Changes to a nanobody against a putative pterin-4-alpha-carbinolamine dehydratase

The target is a putative pterin-4-alpha-carbinolamine dehydratase from unclassified Cyanobacteriota, possibly one domain of it: MADPSTPTAPMTPMTPMSREAVASALEALPDWQLDTSQGADALTRTTTFATFLTAIAFVNALAHAAERQDHHPDIAIRYHRVTLRYWTHRAKGVTALDFKGAQEAEGLIDAFQKRGLQPPE

The starting nanobody, numbered sequentially along its chain, is: QVQLQESGGGLVQAGDSLRLSCAASGRTFNIFMMGWFRQAPGKEREFVAASGLITFYADSVKGRFTISRNNAKNTVYLQMNSLKPEDTAVYYCVAVELVYDSSGRLVLGGVYWGQGTQVTVSS

Structure prediction before any mutation:
């Protein structure tokens, strides 16, 4: 039996990570950046795939992973180019959920860039 | 392994409709995206439409083509309306598999292509 209700005894408000903590954690994700320009801090990465089909396949794979995690990035697609932004709305900034999302996205980016989607010869 | 079988191609006149089908068989439970690509004579293979959690269309077919799936039959369809001579091409089905690797990460598995079905639209 699932109860989607609010917490029964809130301890503290949802608090984003400090920028120092984010900078430290980003050492493990060198292709990601902290974006402070949009009101709330976010983790961002832009990457380019070999083809439009590969970019679309990546976005579908990422969406599938985001549904499983119940945590969704902002996704912007321009042909082969995909920009991801992870932030936690209720924290108005970056949390551990955003790093988990970025790590999953990093793995998918690597897989789709190395293998690509190539028609048979 | 996954096998793809296209059907539904043919010769039609401009303004006509066709419906393409692509049935997937084999180990299909990890297929997360299916779609259509086409190749006209003398041109590079180009994206047409894809259906997964998110659906995409090439600009050249938006409003005329509709992709849909029957997950129970592991089949993707492309309904092509208001066909133009420019739609003449071999249409290829594609299916994309995701798998978990040994570390528990979700990664690209296989990419599977059909052998294609010819669509010819005469003016």

All structures and binding effects described here are computed, and none is measured.

The first mutant carries L108Y in the nanobody's CDR3, where leucine lies against target F112, R115 and L117 and hydrogen-bonds to R115 through its backbone. Computed binding goes down. The mutant has no reliable placement on the target, but a rigid phenol ring may be too bulky for the space leucine fills.

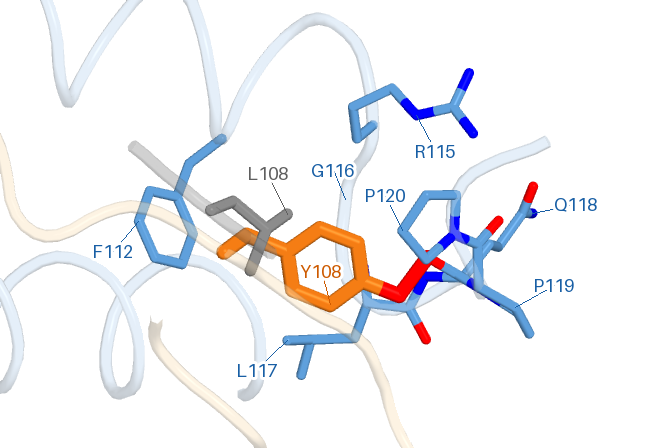
L108Y is shown near target F112, R115 and L117, with the old side chain gray, the new one orange and target residues blue. Each close-up shows one of several predicted models, with close polar atoms joined by dashes; the text follows the consensus of the predictions, so the two can differ.

M33E changes a CDR1 methionine that rests on the target's helical residues I56, A57 and N60. This is expected to hurt badly, and the complex can no longer be modelled with confidence. Glutamate probably pays to shed its water against a largely nonpolar patch that offers no countercharge.

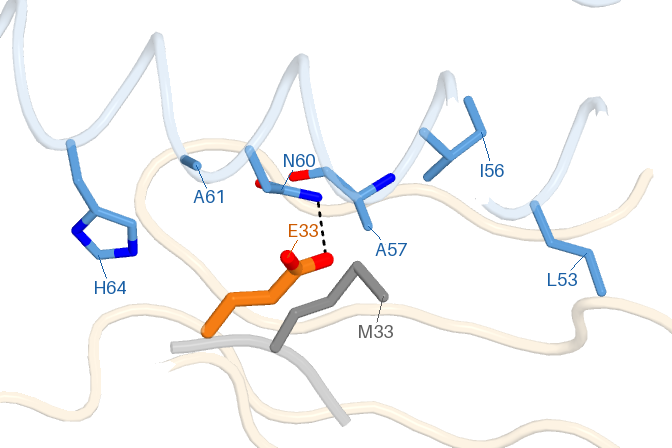
M33E is shown with target I56, A57 and N60.

Next come L106Y and L108A together in CDR3. Nanobody L106 only grazes target H64, A65, R68 and L108, while the nanobody's own L108 sits on target F112, R115 and L117. Computed binding goes up, and this mutant becomes the template.

The nanobody shifts on the target. Y106 packs against target A111 and F112 and hydrogen-bonds to the G116 backbone, while A108 meets target P120. Nanobody V96 and V111 now reach target L53, and nanobody G109 gains a main-chain hydrogen bond with target Q118. In exchange, nanobody M33, R45 and Y100 let go of target N60, P119 and R68, respectively. Alanine may let the loop settle so that tyrosine can use both its ring and its hydroxyl, though neither change is tested alone.

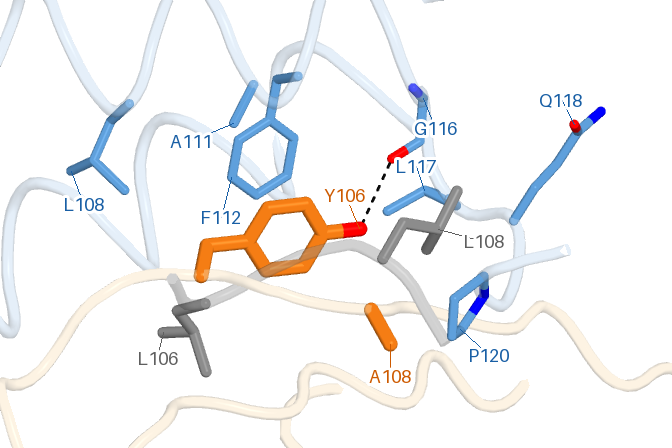
L106Y and L108A are shown near target A111, F112, G116 and P120, with the old nanobody laid onto the new pose.

M33Y and V111L enlarge two nanobody side chains, the methionine on target I56 and A57 and the CDR3 valine on target L53 and L117. Computed binding falls steeply, and no dependable pose emerges. Crowding at either position is plausible, but the pair does not tell us which is responsible.

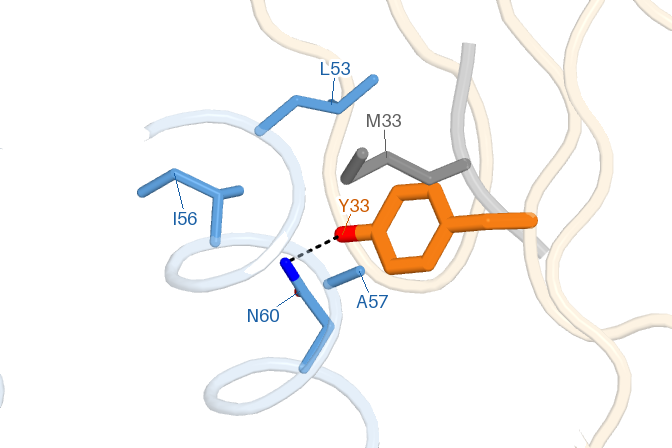
M33Y is shown with target L53, I56, A57 and N60.

In CDR2, I54L replaces an isoleucine that touches target A63 and makes a backbone hydrogen bond to target N60. Computed binding stays about level, and the template keeps isoleucine. Leucine preserves both interactions, which suggests that the branching of this hydrophobic side chain matters little.

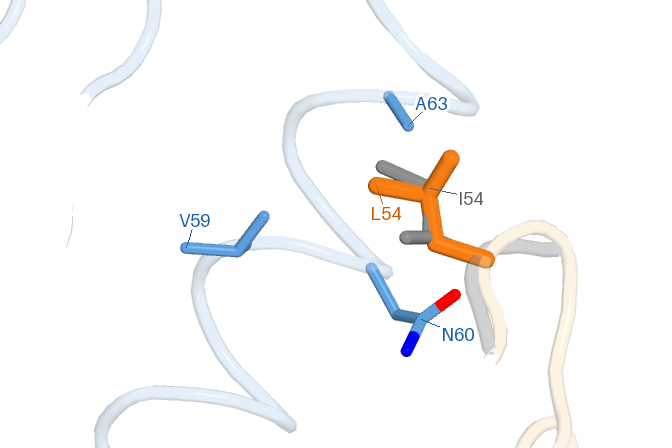
I54L is shown with target V59, N60 and A63.

The next mutant pairs M33N with G110S. The methionine covers target I56 and A57, and the CDR3 glycine shares a main-chain hydrogen bond with target L117. Together the changes are expected to hurt severely, and the nanobody's placement becomes uncertain. Asparagine may be too short and polar for its patch, and serine could disturb a backbone shape that glycine permits.

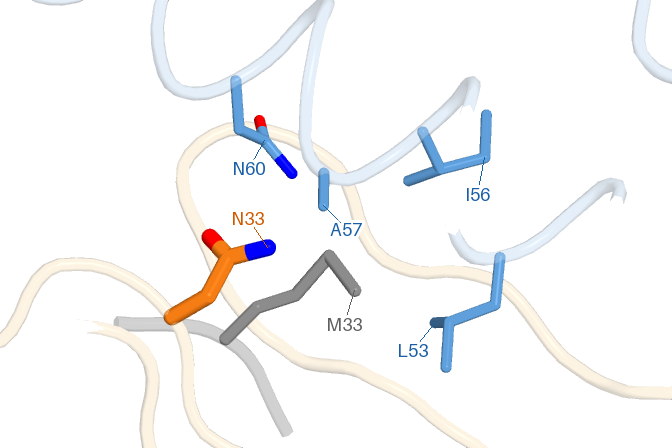
M33N is shown beside target I56, A57 and N60.

F32L removes a CDR1 ring that lies across target N60, A61 and H64. Computed binding goes up, so L32 joins the template. Leucine contacts target A57 and N60, while nanobody G109 loses its main-chain hydrogen bond with target Q118. The smaller side chain may nestle more easily against the helix near A57, although the contacts alone do not make the gain obvious.

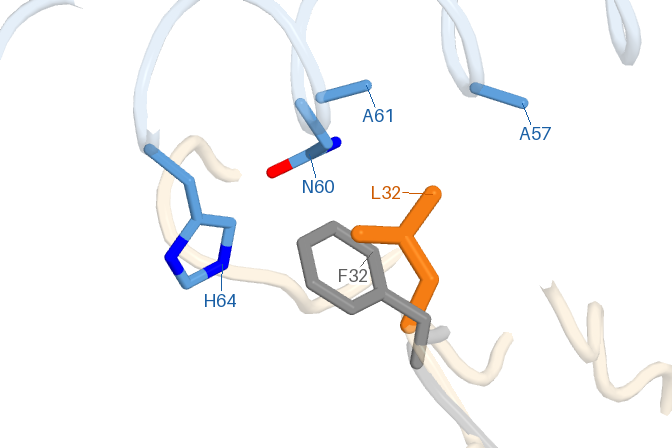
F32L is shown with target A57, N60, A61 and H64.

I54N puts an amide where the nanobody's isoleucine packs against target A63 and bonds to target N60 through its backbone. Computed binding drops sharply, with no trustworthy pose to inspect. Asparagine could in principle make the same backbone bond, so the likelier problem is the loss of a nonpolar side chain, which leucine still supplied.

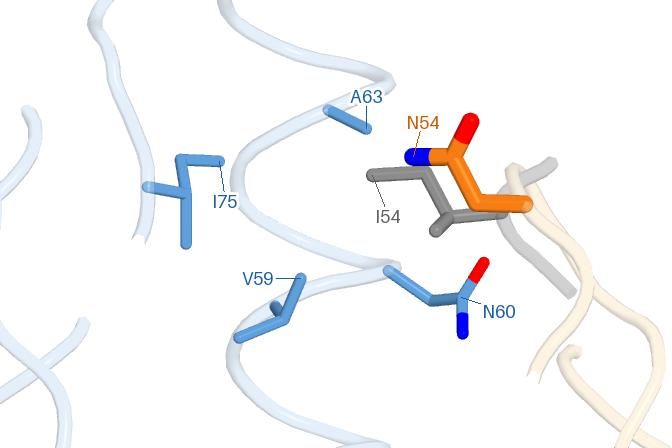
I54N is shown near target V59, N60 and A63, with the mutant laid onto the template's pose.

G52E, Y106R and G109A arrive together. In the template, CDR2's G52 just brushes target N60, Y106 lies on target A111 and F112, and G109 skims target Q118. The combination is expected to hurt greatly, and it yields no credible complex. Arginine may suit the nonpolar patch poorly, or there may be little room for a side chain at either glycine; the effects cannot be separated.

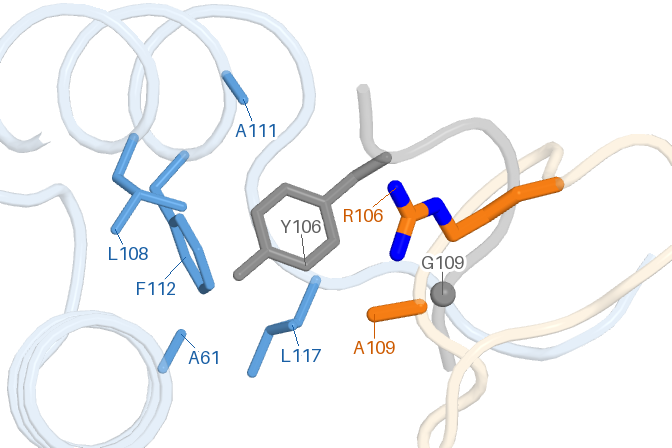
Y106R and G109A are shown near target A111, F112 and L117, with the mutant laid onto the template's pose.

I54Q again changes the nanobody isoleucine that contacts target A63 and N60. Computed binding goes far down, and the pose is unresolved. Glutamine's extra length does no evident good, and the results with both amides point to a need for hydrophobic character here.

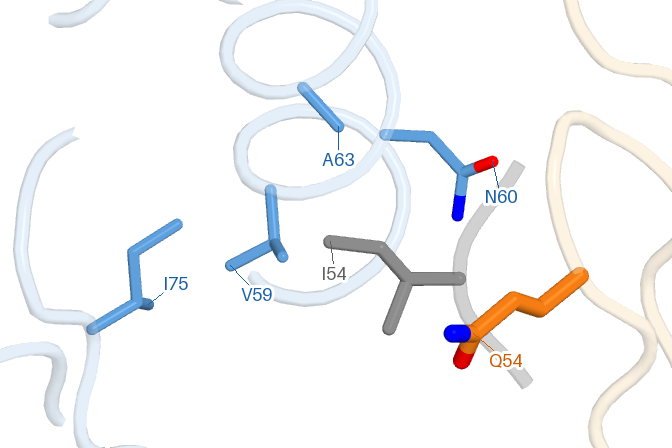
I54Q is shown with target V59, N60, A63 and I75.

M33V shortens the nanobody methionine, which in the current template spans target L53, I56 and A57. This is expected to hurt considerably, and the modelling settles on no clear arrangement. Since valine is also nonpolar, the position probably depends on methionine's reach and flexibility as well.

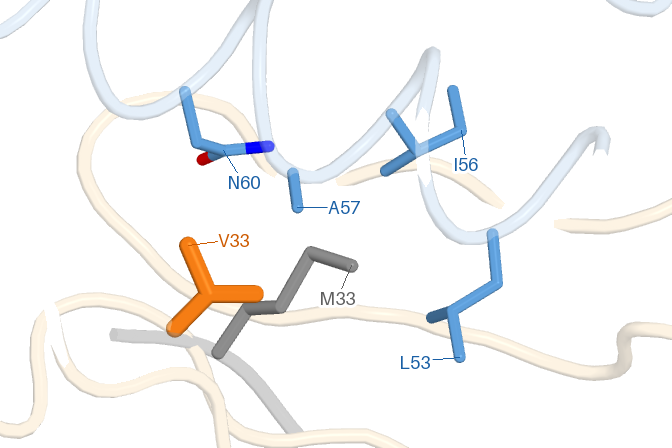
M33V is shown with target L53, I56 and A57.

M33E now returns on this template, replacing the same contacts with target L53, I56 and A57. Computed binding again drops a long way, leaving the pose in doubt. The changes adopted since its first test apparently do nothing to make a charge acceptable on this patch.

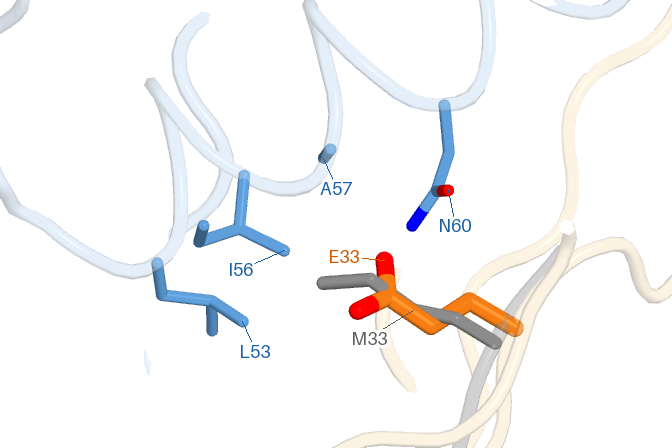
M33E is shown beside target L53, I56, A57 and N60.

Another mutant combines L32F, I54N and G109A. Nanobody L32 touches target A57 and N60, I54 contacts target A63 and N60, and G109 lies at the edge of target Q118. Computed binding is much lower, with no convincing pose. I54N alone causes a large drop and could explain this one, while L32F undoes a favorable change, so we learn little about G109A.

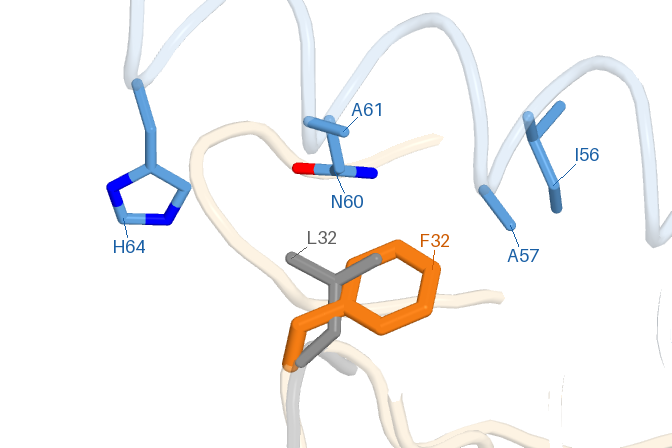
L32F is shown near target A57, N60, A61 and H64, with the mutant laid onto the template's pose.

M33V is then paired with G109S, changing the methionine over target L53, I56 and A57 and the glycine that lightly touches target Q118. The pair is expected to hurt heavily, and the nanobody cannot be placed reliably. Valine by itself does much the same, so all we can say of serine is that it offers no rescue.

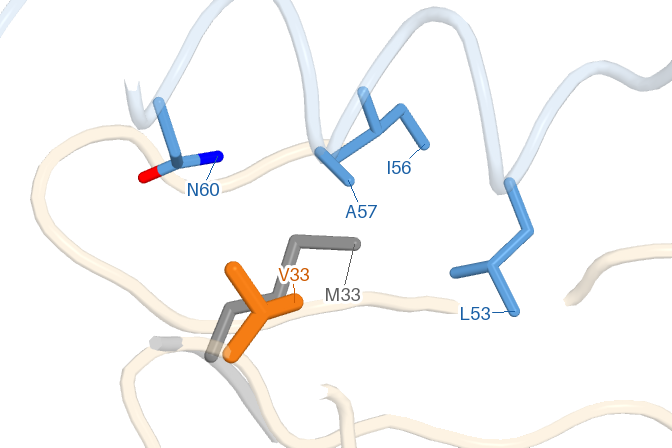
M33V is shown next to target L53, I56, A57 and N60.

The following mutant joins M33V to L53P in CDR2. The methionine rests on target L53, I56 and A57, while the nanobody's own L53 packs against target A63 and H64 and hydrogen-bonds to N60 through its backbone. Computed binding goes down by a wide margin.

Here there is a pose to read. V33 and P53 both retain only packing against target N60, and the backbone bond at position 53 is gone, as might be expected of proline, which has no amide hydrogen and restricts the loop. Nanobody L98 gains target A61, but L32 loses target A57 and Y106 loses target A111. Thinner coverage of the helix probably explains the drop, though M33V could account for it without proline.

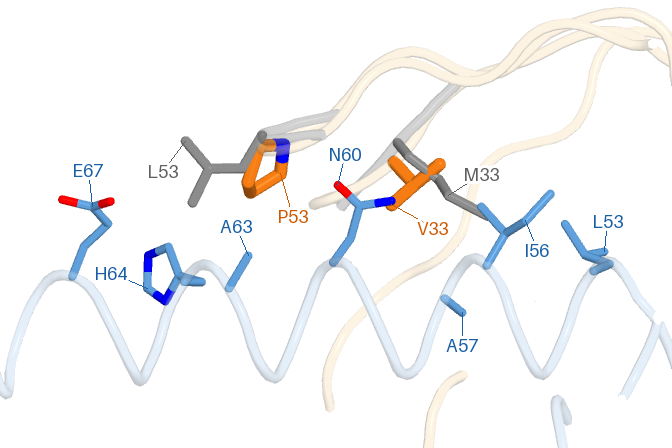
L53P and M33V are shown with target L53, I56, A57, N60, A63 and H64.

F29S in CDR1 comes with V96I and V99T in CDR3. Nanobody F29 and V99 have no consistent contact with the target, whereas V96 sits on target L53 and L117. The set is expected to help, and it becomes the template.

I96 keeps valine's partners and also reaches target A57, while S29 and T99 stay off the interface. Nanobody Y106 gains a backbone hydrogen bond to target R115 and loses its packing on F112, and nanobody R105 comes close to R115, a potentially repulsive pairing. Isoleucine's extra carbon filling a nonpolar gap is the simplest explanation, but the other changes could contribute by reshaping the loops.

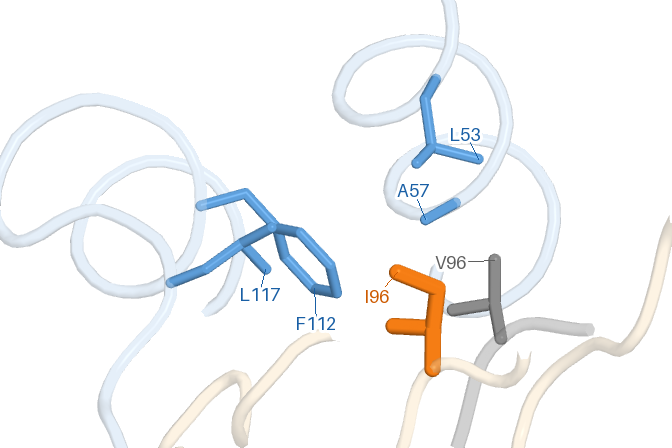
V96I is shown with target L53, A57, F112 and L117.

This mutant is the best overall, carrying F29S, F32L, V96I, V99T, L106Y and L108A, with computed binding far above that of the starting nanobody. Its sequence is: QVQLQESGGGLVQAGDSLRLSCAASGRTSNILMMGWFRQAPGKEREFVAASGLITFYADSVKGRFTISRNNAKNTVYLQMNSLKPEDTAVYYCVAIELTYDSSGRYVAGGVYWGQGTQVTVSS

The modelled interface is only moderately certain. In the final model, Y106 hydrogen-bonds to target R68, E104 and R115 and packs against target E104, G107 and L108, while A108 rests on target F112. These partners differ from the earlier ones, so the details of CDR3 deserve caution.

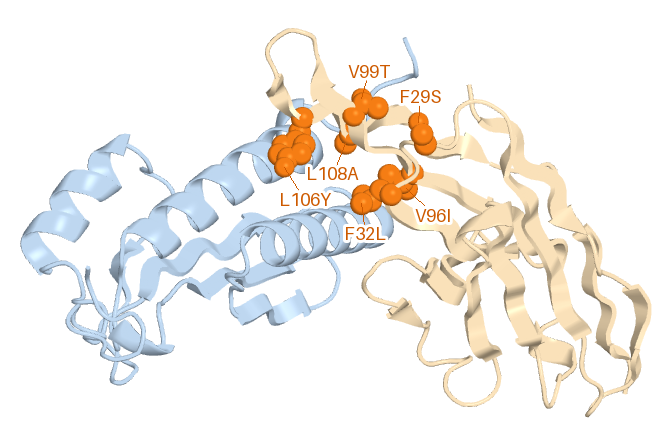
The final complex is shown with the target pale blue, the nanobody pale orange and the side chains that differ from the start as orange spheres.

For this target, the predictions favor well-fitted nonpolar side chains along the helix from F52 to H64. On the nanobody, that means methionine at 33, leucine over phenylalanine at 32, and isoleucine or leucine at 54, with the backbones of 53 and 54 bonding to target N60. Framework F37 and F47 and CDR2's F56 cover the neighboring hydrophobic surface, though they go untested. In CDR3, the predictions favor tyrosine at 106 with alanine at 108, and probably isoleucine at 96 between target L53, A57 and L117, each supported only in combination.

They argue against a charged or shortened side chain at nanobody position 33, an amide at 54 and tyrosine at 108. Proline at 53, leucine at 111 and replacements for glycines 52, 109 and 110 appear only alongside other changes in mutants with poor computed binding, so the case against them is weaker.